Student: The target is the terminase large subunit.

Target sequence: MSFSSARNSGRDIAAGFSPPRRMPISEAVRKFMRVPKGAGNSVPWDPELTPYIIEPMNCLSSREYDAVIFVGPARTGKTIGLIDGWIVYTIVCDPSDMLVVQMTEDKAREHSKKRLDRTFRSSAAVKKRMSPRRNDNNVHDKTFRDGSFLKIGWPSVNIMSSSDYRFVALTDYDRFPENIDSEGDGFSLASKRTTTFMSAGMTLVESSPGRDICDTK

Starting binder: EEKEVETIKDADDGSGLRVRFRFPDDEDGMLILMVLKRKTFTFDLNPLIKLLSESLKESELREILELLR

Predicted structure:
């Protein structure tokens, strides 16, 4: 009895310290991510508002694919659900080195400061994973408690060719330069960053539809 | 008419491509989900991504799906 109880306590402790179980990204985002609404307010993420983004989100965690390409307008929820949701999922459920590429340095800074910092502060699960050191949470470089690393950058060879990442997200890909510093297109460079991880790597390309949607006059 | 069209292309080496077009009734556009199974193709996806990001009519997108089969 007492020996069995000690072993059960060991298993309970191990289960408590195990990485979170793999779950669909849409479920993780619903549980762990809140959407900032300004003035320090936030609301739960609501998958019913953007139902078309669910399948792309869950393809990222399915382990069935090496790349996901999503083309759709902003009202599909791709910015919050797909991009920020994948970041939160990675931090909480599948900690790994991740690179997120915005089309410019200014957009990368905006993403980090206006969206990610706010989203992280509103998520208890993410806060538990954040490093206690202030020097670990910079605008473009974030290191988490478990040593995993998040880079928020832009299309440059120095960013896209200098390190390997298990996960790479290319955002606003329709706005990327066709050739990055004469070294190739963004998808080719991103795919090379995940190669070390073989089938465990994932590259996301997120793009907007072309100018006919802007049939604006 | 069908508001969703899907093409699946699998190869013997375990690589594969799945492309889904969806044309929501209440939106000004389309949604394209493309996924790659396993392995880098020698196929250059960048021109395809650029083409799919263009504003295309439903008939042109369905033609692209037939070419991918």
């Amino acid at each position: 009895m007492s020996f069995s109880s000690a072993r059960n306590s060991g298993r309970d402790i191990a289960a408590g310290f195990s990485p979170p179980r793999r779950m669909p990204i849409s479920e993780a985002v619903r549980k762990f991510m809140r959407v900032p609404k300004g003035a320090g307010n936030s609301v739960p993420w609501d998958p019913e508002l953007t139902p078309y983004i669910i399948e792309p989100m869950n393809c990222l965690s399915s382990r069935e694919y090496d790349a996901v390409i999503f083309v759709g307008p902003a009202r599909t929820g791709k910015t919050i659900g797909l991009i920020d949701g994948w970041i939160v999922y990675t931090i909480v459920c599948d900690p790994s080195d991740m690179l997120v590429v915005q089309m410019t340095e200014d957009k990368a800074r905006e993403h980090s400061k206006k969206r990610l910092d706010r989203t992280f502060r509103s998520s208890a699960a993410v806060k538990k994973r954040m490093s206690p050191r202030r020097n670990d949470n910079n605008v473009h470089d974030k290191t988490f408690r478990d040593g995993s690393f998040l880079k928020i950058g832009w299309p440059s060879v120095n960013i896209m060719s200098s390190s390997d990442y298990r996960f790479v997200a290319l955002t606003d890909y329709d706005r990327f330069p066709e050739n990055i510093d004469s070294e190739g297109d963004g998808f080719s460079l991103a795919s090379k960053r995940t190669t070390t991880f073989m089938s465990a790597g994932m590259t996301l390309v997120e793009s907007s539809p072309g100018r006919d949607i802007c049939d604006t006059k | 008419e069908e508001k969703e069209v899907e093409t699946i292309k699998d190869a013997d080496d375990g690589s594969g491509l799945r492309v889904r077009f969806r044309f929501p009734d209440d939106e000004d556009g389309m949604l394209i989900l493309m996924v790659l199974k396993r392995k880098t193709f020698t196929f250059d996806l960048n021109p395809l991504i650029k083409l799919l990001s263009e504003s295309l009519k439903e008939s042109e997108l369905r033609e692209i799906l037939e070419l991918l089969r």

All structures and binding effects here are computed estimates that await experimental confirmation.

The first round is L31V+M34A+L36I. Binder L31 touches target Y52 and T76, while M34 and L36 pair backbones with a target strand and rest on its I69 and A67. Do these substitutions make the binder less effective?

Tutor: Yes, predicted binding weakens, and no reliable pose emerges. Trimming or reshaping these side chains may cost hydrophobic contact, but none can be blamed individually.

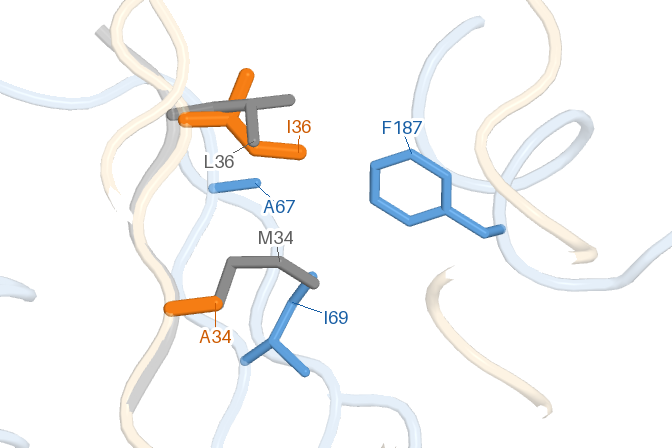
L36I and M34A near target A67, I69 and F187, with old side chains gray, new ones orange and target residues blue. Each close-up shows one of several predicted models, with close polar atoms joined by dashes; the text counts only contacts that most of the models share.

Student: Back on the starting design, E27K+M34R+E54R replaces the methionine on target I69 and two glutamates that graze target Y52 and G210. Would dropping it mean missing a better binder?

Tutor: No, expected binding falls sharply, leaving the placement uncertain. A charge beside hydrophobic target I69 may be costly, though the two charge reversals could also contribute.

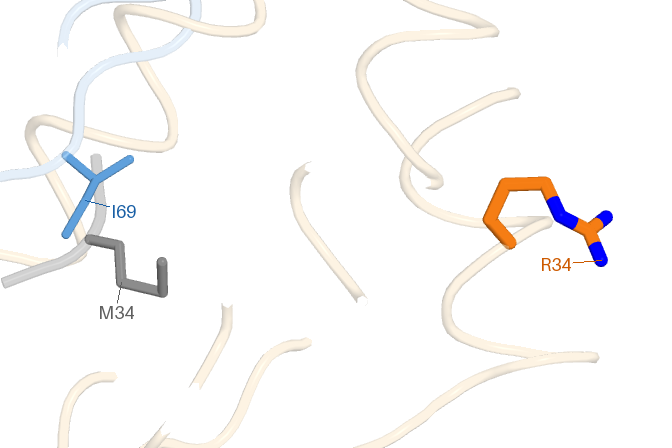
M34R near target I69, with the variant laid onto the earlier pose.

Student: Suppose that methionine on target I69 changes alone, as M34Y. Which way would binding move?

Tutor: Probably nowhere; the prediction stays about level, so the starting design remains. The tyrosine hydrogen-bonds to target E55 and lies against P56 and F70, perhaps trading one set of contacts for a comparable one.

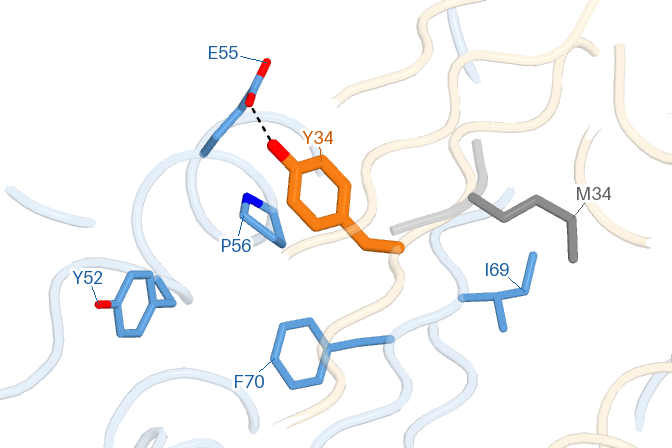
M34Y with target Y52, E55, P56, I69 and F70.

Student: Binder K37 rests against target Y65. Does K37R weaken binding?

Tutor: No, it is predicted to strengthen it, making this the best design so far. R37 forms a salt bridge with target D66, pairs backbones with D66 and A67, and touches F187. The pose shifts too: binder M34 now meets target E55, P56 and C59, and binder L36 meets target C59, Y65 and V68. The strand seems to slide by one residue, with arginine plausibly anchoring the new alignment.

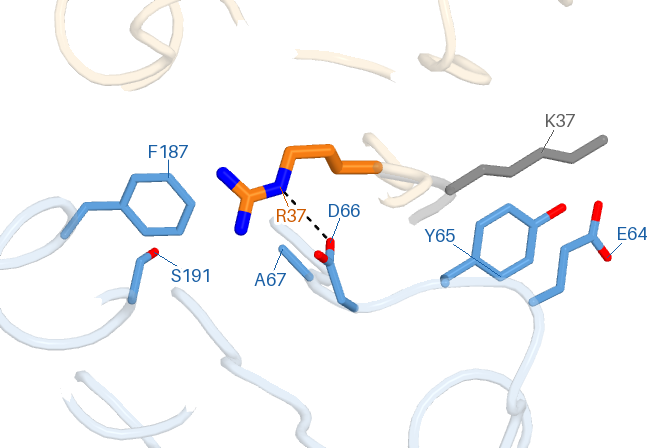
K37R with target E64, Y65, D66, A67, F187 and S191.

Student: With K37R carried forward, E60S changes a second-helix residue that has no lasting target contact. Would I miss an improvement by skipping it?

Tutor: No, computed binding declines. The serine makes no stable contact either, and although some contacts appear elsewhere, they don't explain the loss.

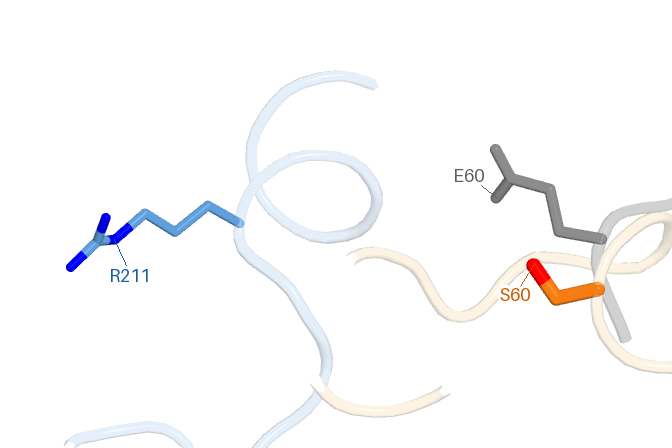
E60S with target R211.

Student: What if the best design so far acquires M34Y, now that the methionine sits on target E55, P56 and C59?

Tutor: Predicted binding goes down. Tyrosine again reaches target E55, P56 and F70, but the pose moves and binder N46 loses its packing against target D185. With methionine already covering this patch, the ring may add little while disturbing the fit. A neutral substitution can become harmful in another background.

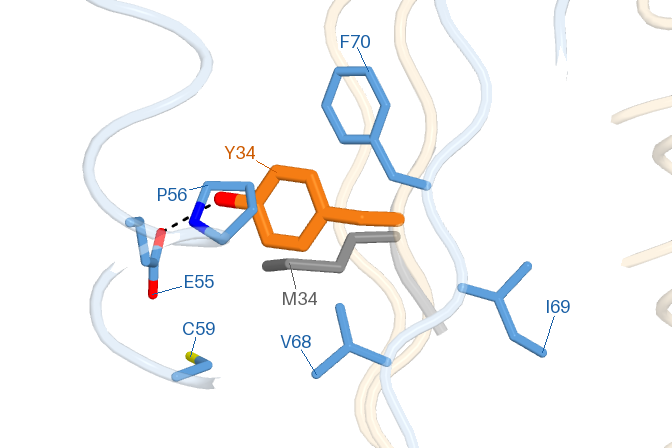
M34Y with target E55, P56, C59, V68, I69 and F70.

Student: Binder L31, in a loop, only brushes target V71, G72 and P73. Does L31D render the binder less effective?

Tutor: Yes, far less in the prediction, with no dependable pose. Even light contact with a nonpolar surface may suit aspartate poorly, since its charge prefers water.

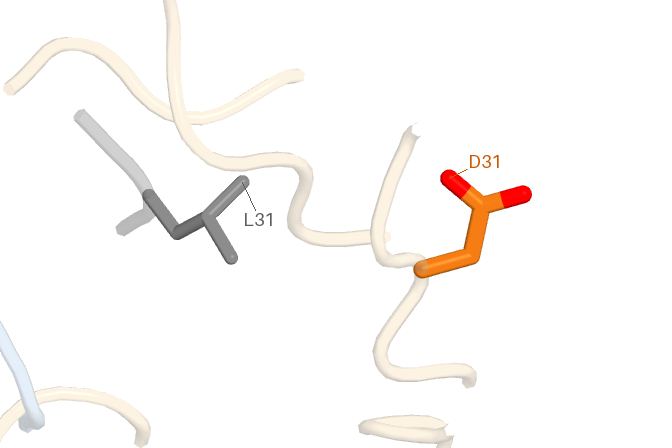
L31D, with the variant laid onto the earlier pose.

Student: L36F changes the strand leucine lying against target C59, Y65 and V68. If I drop it, do I lose a better binder?

Tutor: No, drop it; modelled binding is much weaker and the binder has no clear placement. The rigid ring may be too bulky for that patch.

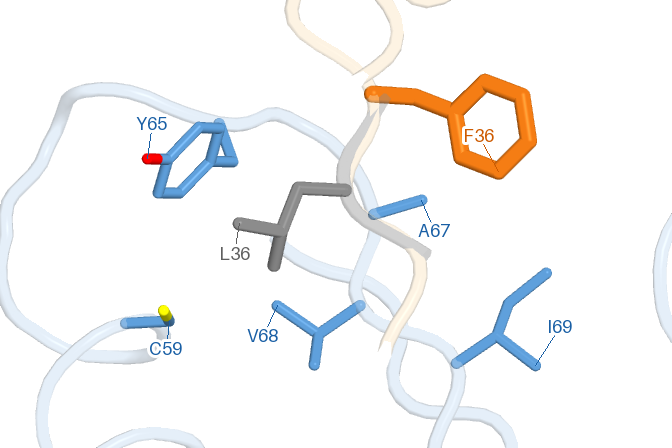
L36F with target C59, Y65, A67, V68 and I69.

Student: Binder R18 hydrogen-bonds to target Y65. In the first helix, L45 touches target F187, and S53 touches target D174 and hydrogen-bonds to S207. Where would R18K+L45V+S53N take binding?

Tutor: Downward, by the prediction. K18 and V45 still touch the same partners, and N53 lies against target Y173 and D174. However, both hydrogen bonds disappear, as does binder I49's contact with target V205. Any of those losses could matter.

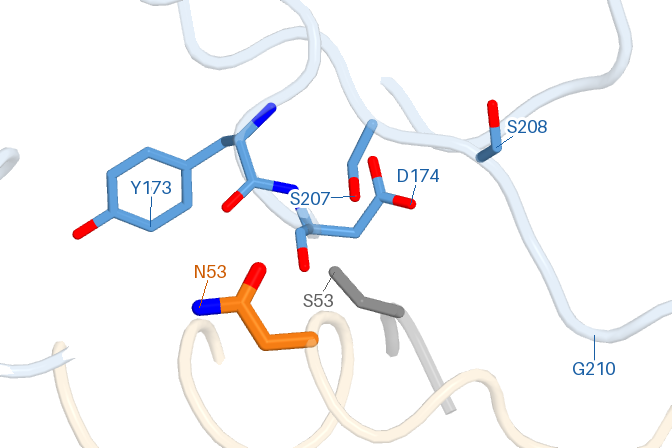
S53N with target Y173, D174, S207, S208 and G210.

Student: Does L36N, at the leucine on target C59, Y65 and V68, reduce binding?

Tutor: Yes, the expected loss is large, and no trustworthy pose remains. Asparagine is close to leucine in size but polar. Together with L36F, this suggests the patch needs both hydrophobicity and a particular shape.

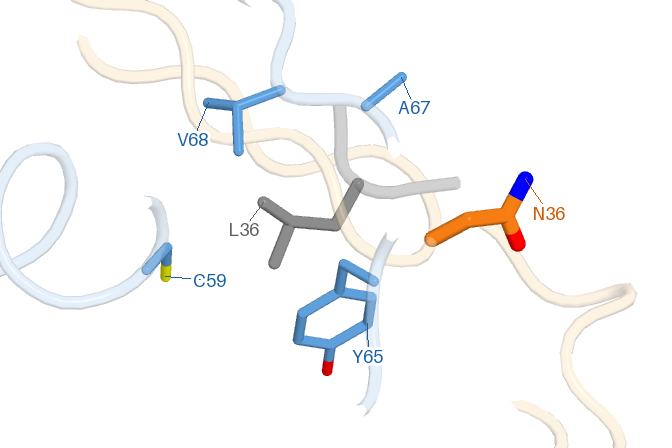
L36N laid onto the earlier pose, with target C59, Y65, A67 and V68.

Student: D28E+K39Y+S55E alters the binder's loops. D28 and S55 skim target R75 and R211 respectively, while K39 contacts target D66, M198 and S199. Would leaving it out cost me a better binder?

Tutor: No, predicted binding drops. In a shifted pose, E55 of the binder gains a salt bridge with target K217, but E28 and Y39 hardly reach the target, and binder M30 leaves target P73 and R75. The losses apparently outweigh the gains.

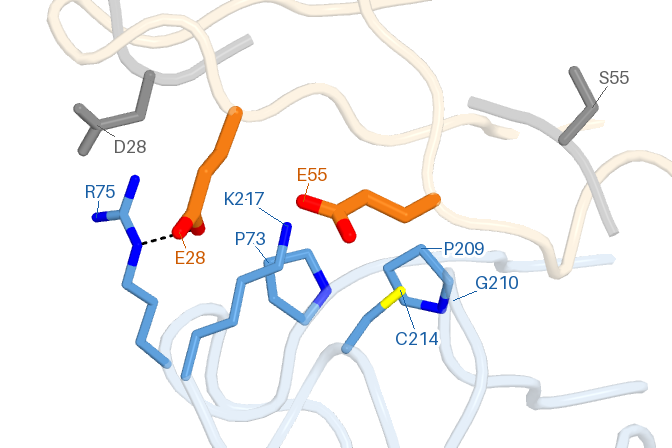
D28E and S55E with target P73, R75, P209, G210 and K217, the old binder laid onto the new pose.

Student: Binder V5, in the first strand, has no regular target contact, while helix residue K50 and loop residue L56 just graze target E178 and P209 respectively. Which way would V5Y+K50R+L56K move binding?

Tutor: Strongly upward in the prediction, so all three carry forward. Y5 hydrogen-bonds to the backbone of target Y52 and lies against E55 and P56. R50 settles against target E178, and K56 approaches target D212. Added aromatic contact and positive charges near acidic residues could both help, but their shares can't be separated.

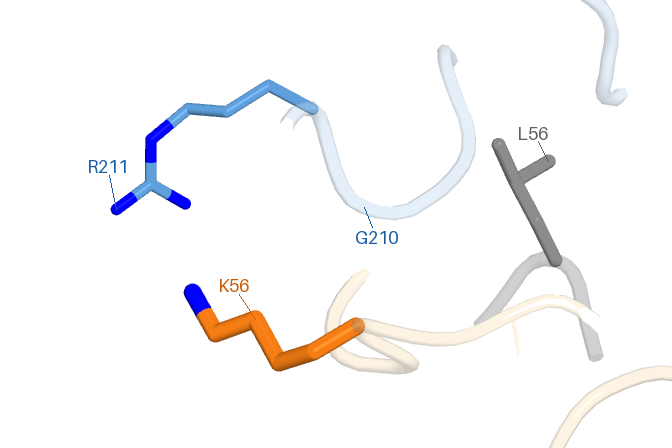
L56K with target G210 and R211, the old binder laid onto the new pose.

Student: Binder I32, on the pairing strand, touches target Y52, F70 and T76. Does I32T make binding less effective?

Tutor: No, computed binding improves, giving a new best design so far. T32 keeps only target F70, and the pose adjusts. Binder Y5 loses its contacts from the previous round, but binder E2 and R37 gain hydrogen bonds to target Y52 and S191, and binder L33 meets target V71. Threonine retains the branched shape that favors strands, and its smaller size may let the binder seat better.

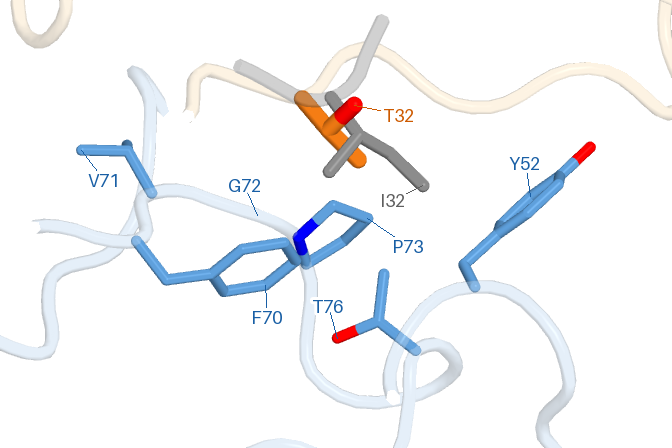
I32T with target Y52, F70, V71, G72, P73 and T76.

Student: Binder M30, in a loop, lies among target Y52, P73, R75 and T76. Would discarding M30I mean missing an improvement?

Tutor: No, predicted binding falls steeply, without a convincing pose. Methionine's flexible chain probably fits between these residues in a way that branched isoleucine cannot.

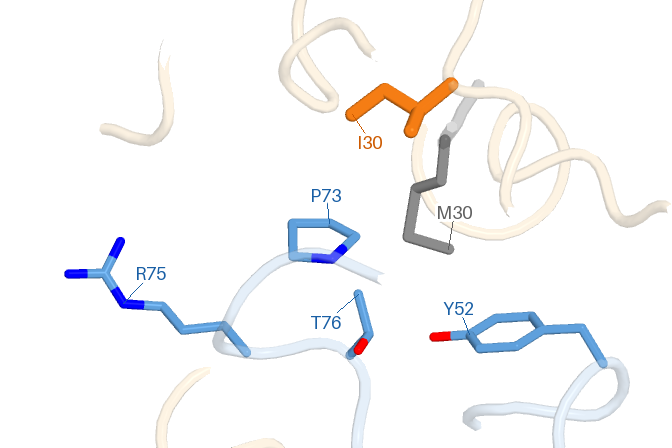
M30I with target Y52, P73, R75 and T76.

Student: Suppose the best design so far takes R20K+M30I+M34Y. Besides that same methionine, this changes binder R20, salt-bridged to target E55, and binder M34, on target E55 and P56. Where does binding go?

Tutor: Far downward, by the prediction, and the pose is unresolved. M30I alone is already very damaging, so this says little about the other two.

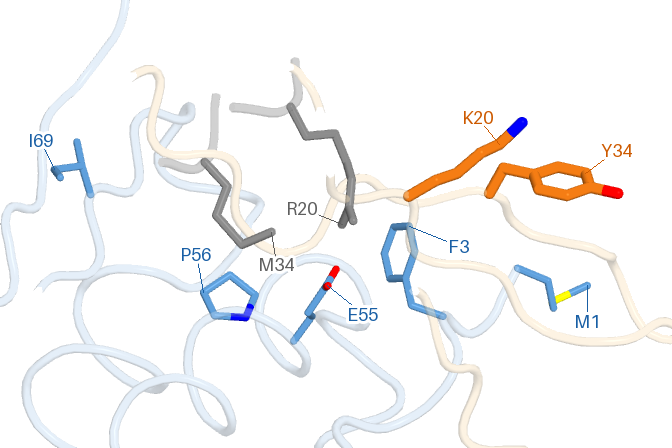
M34Y and R20K laid onto the earlier pose, with target M1, F3, E55, P56 and I69.

Student: Which design comes out best overall?

Tutor: The one carrying V5Y+I32T+K37R+K50R+L56K. It has a confidently modelled interface and is predicted to bind far better than the start.

Its sequence: EEKEYETIKDADDGSGLRVRFRFPDDEDGMLTLMVLRRKTFTFDLNPLIRLLSESKKESELREILELLR

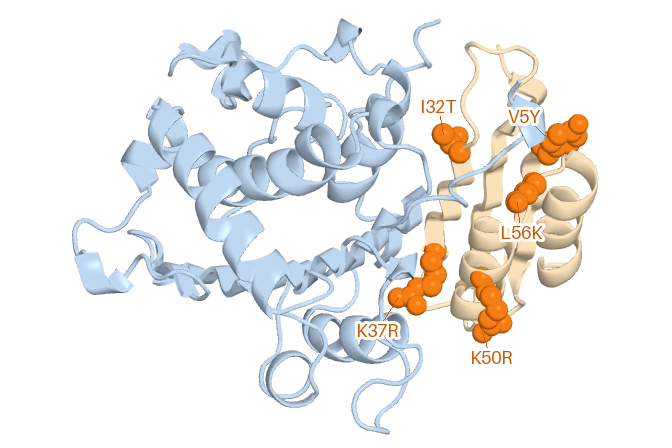
The final complex, with the target pale blue, the binder pale orange and side chains that differ from the start as orange spheres.

Student: What does this target want from a binder?

Tutor: The predictions favor a strand whose L33, V35 and R37 pair backbones with target V71, I69, A67 and D66. Along it, they prefer small threonine at 32, methionine at 34, leucine at 36 for the patch around target C59, and arginine at 37 for target D66. Just before it, flexible M30 fits against target Y52 and P73.

On the binder's helix, hydrophobic L45 and I49 cover the region around target Y173. Binder R20, R50 and K56 supply positive partners for target E55, E178 and D212, although none of these positions is varied alone.

The predictions disfavor aspartate at binder position 31, isoleucine at 30, phenylalanine or asparagine at 36, and tyrosine at 34 once R37 is present. They also favor keeping glutamate over serine at 60, despite its lack of steady contact with the target.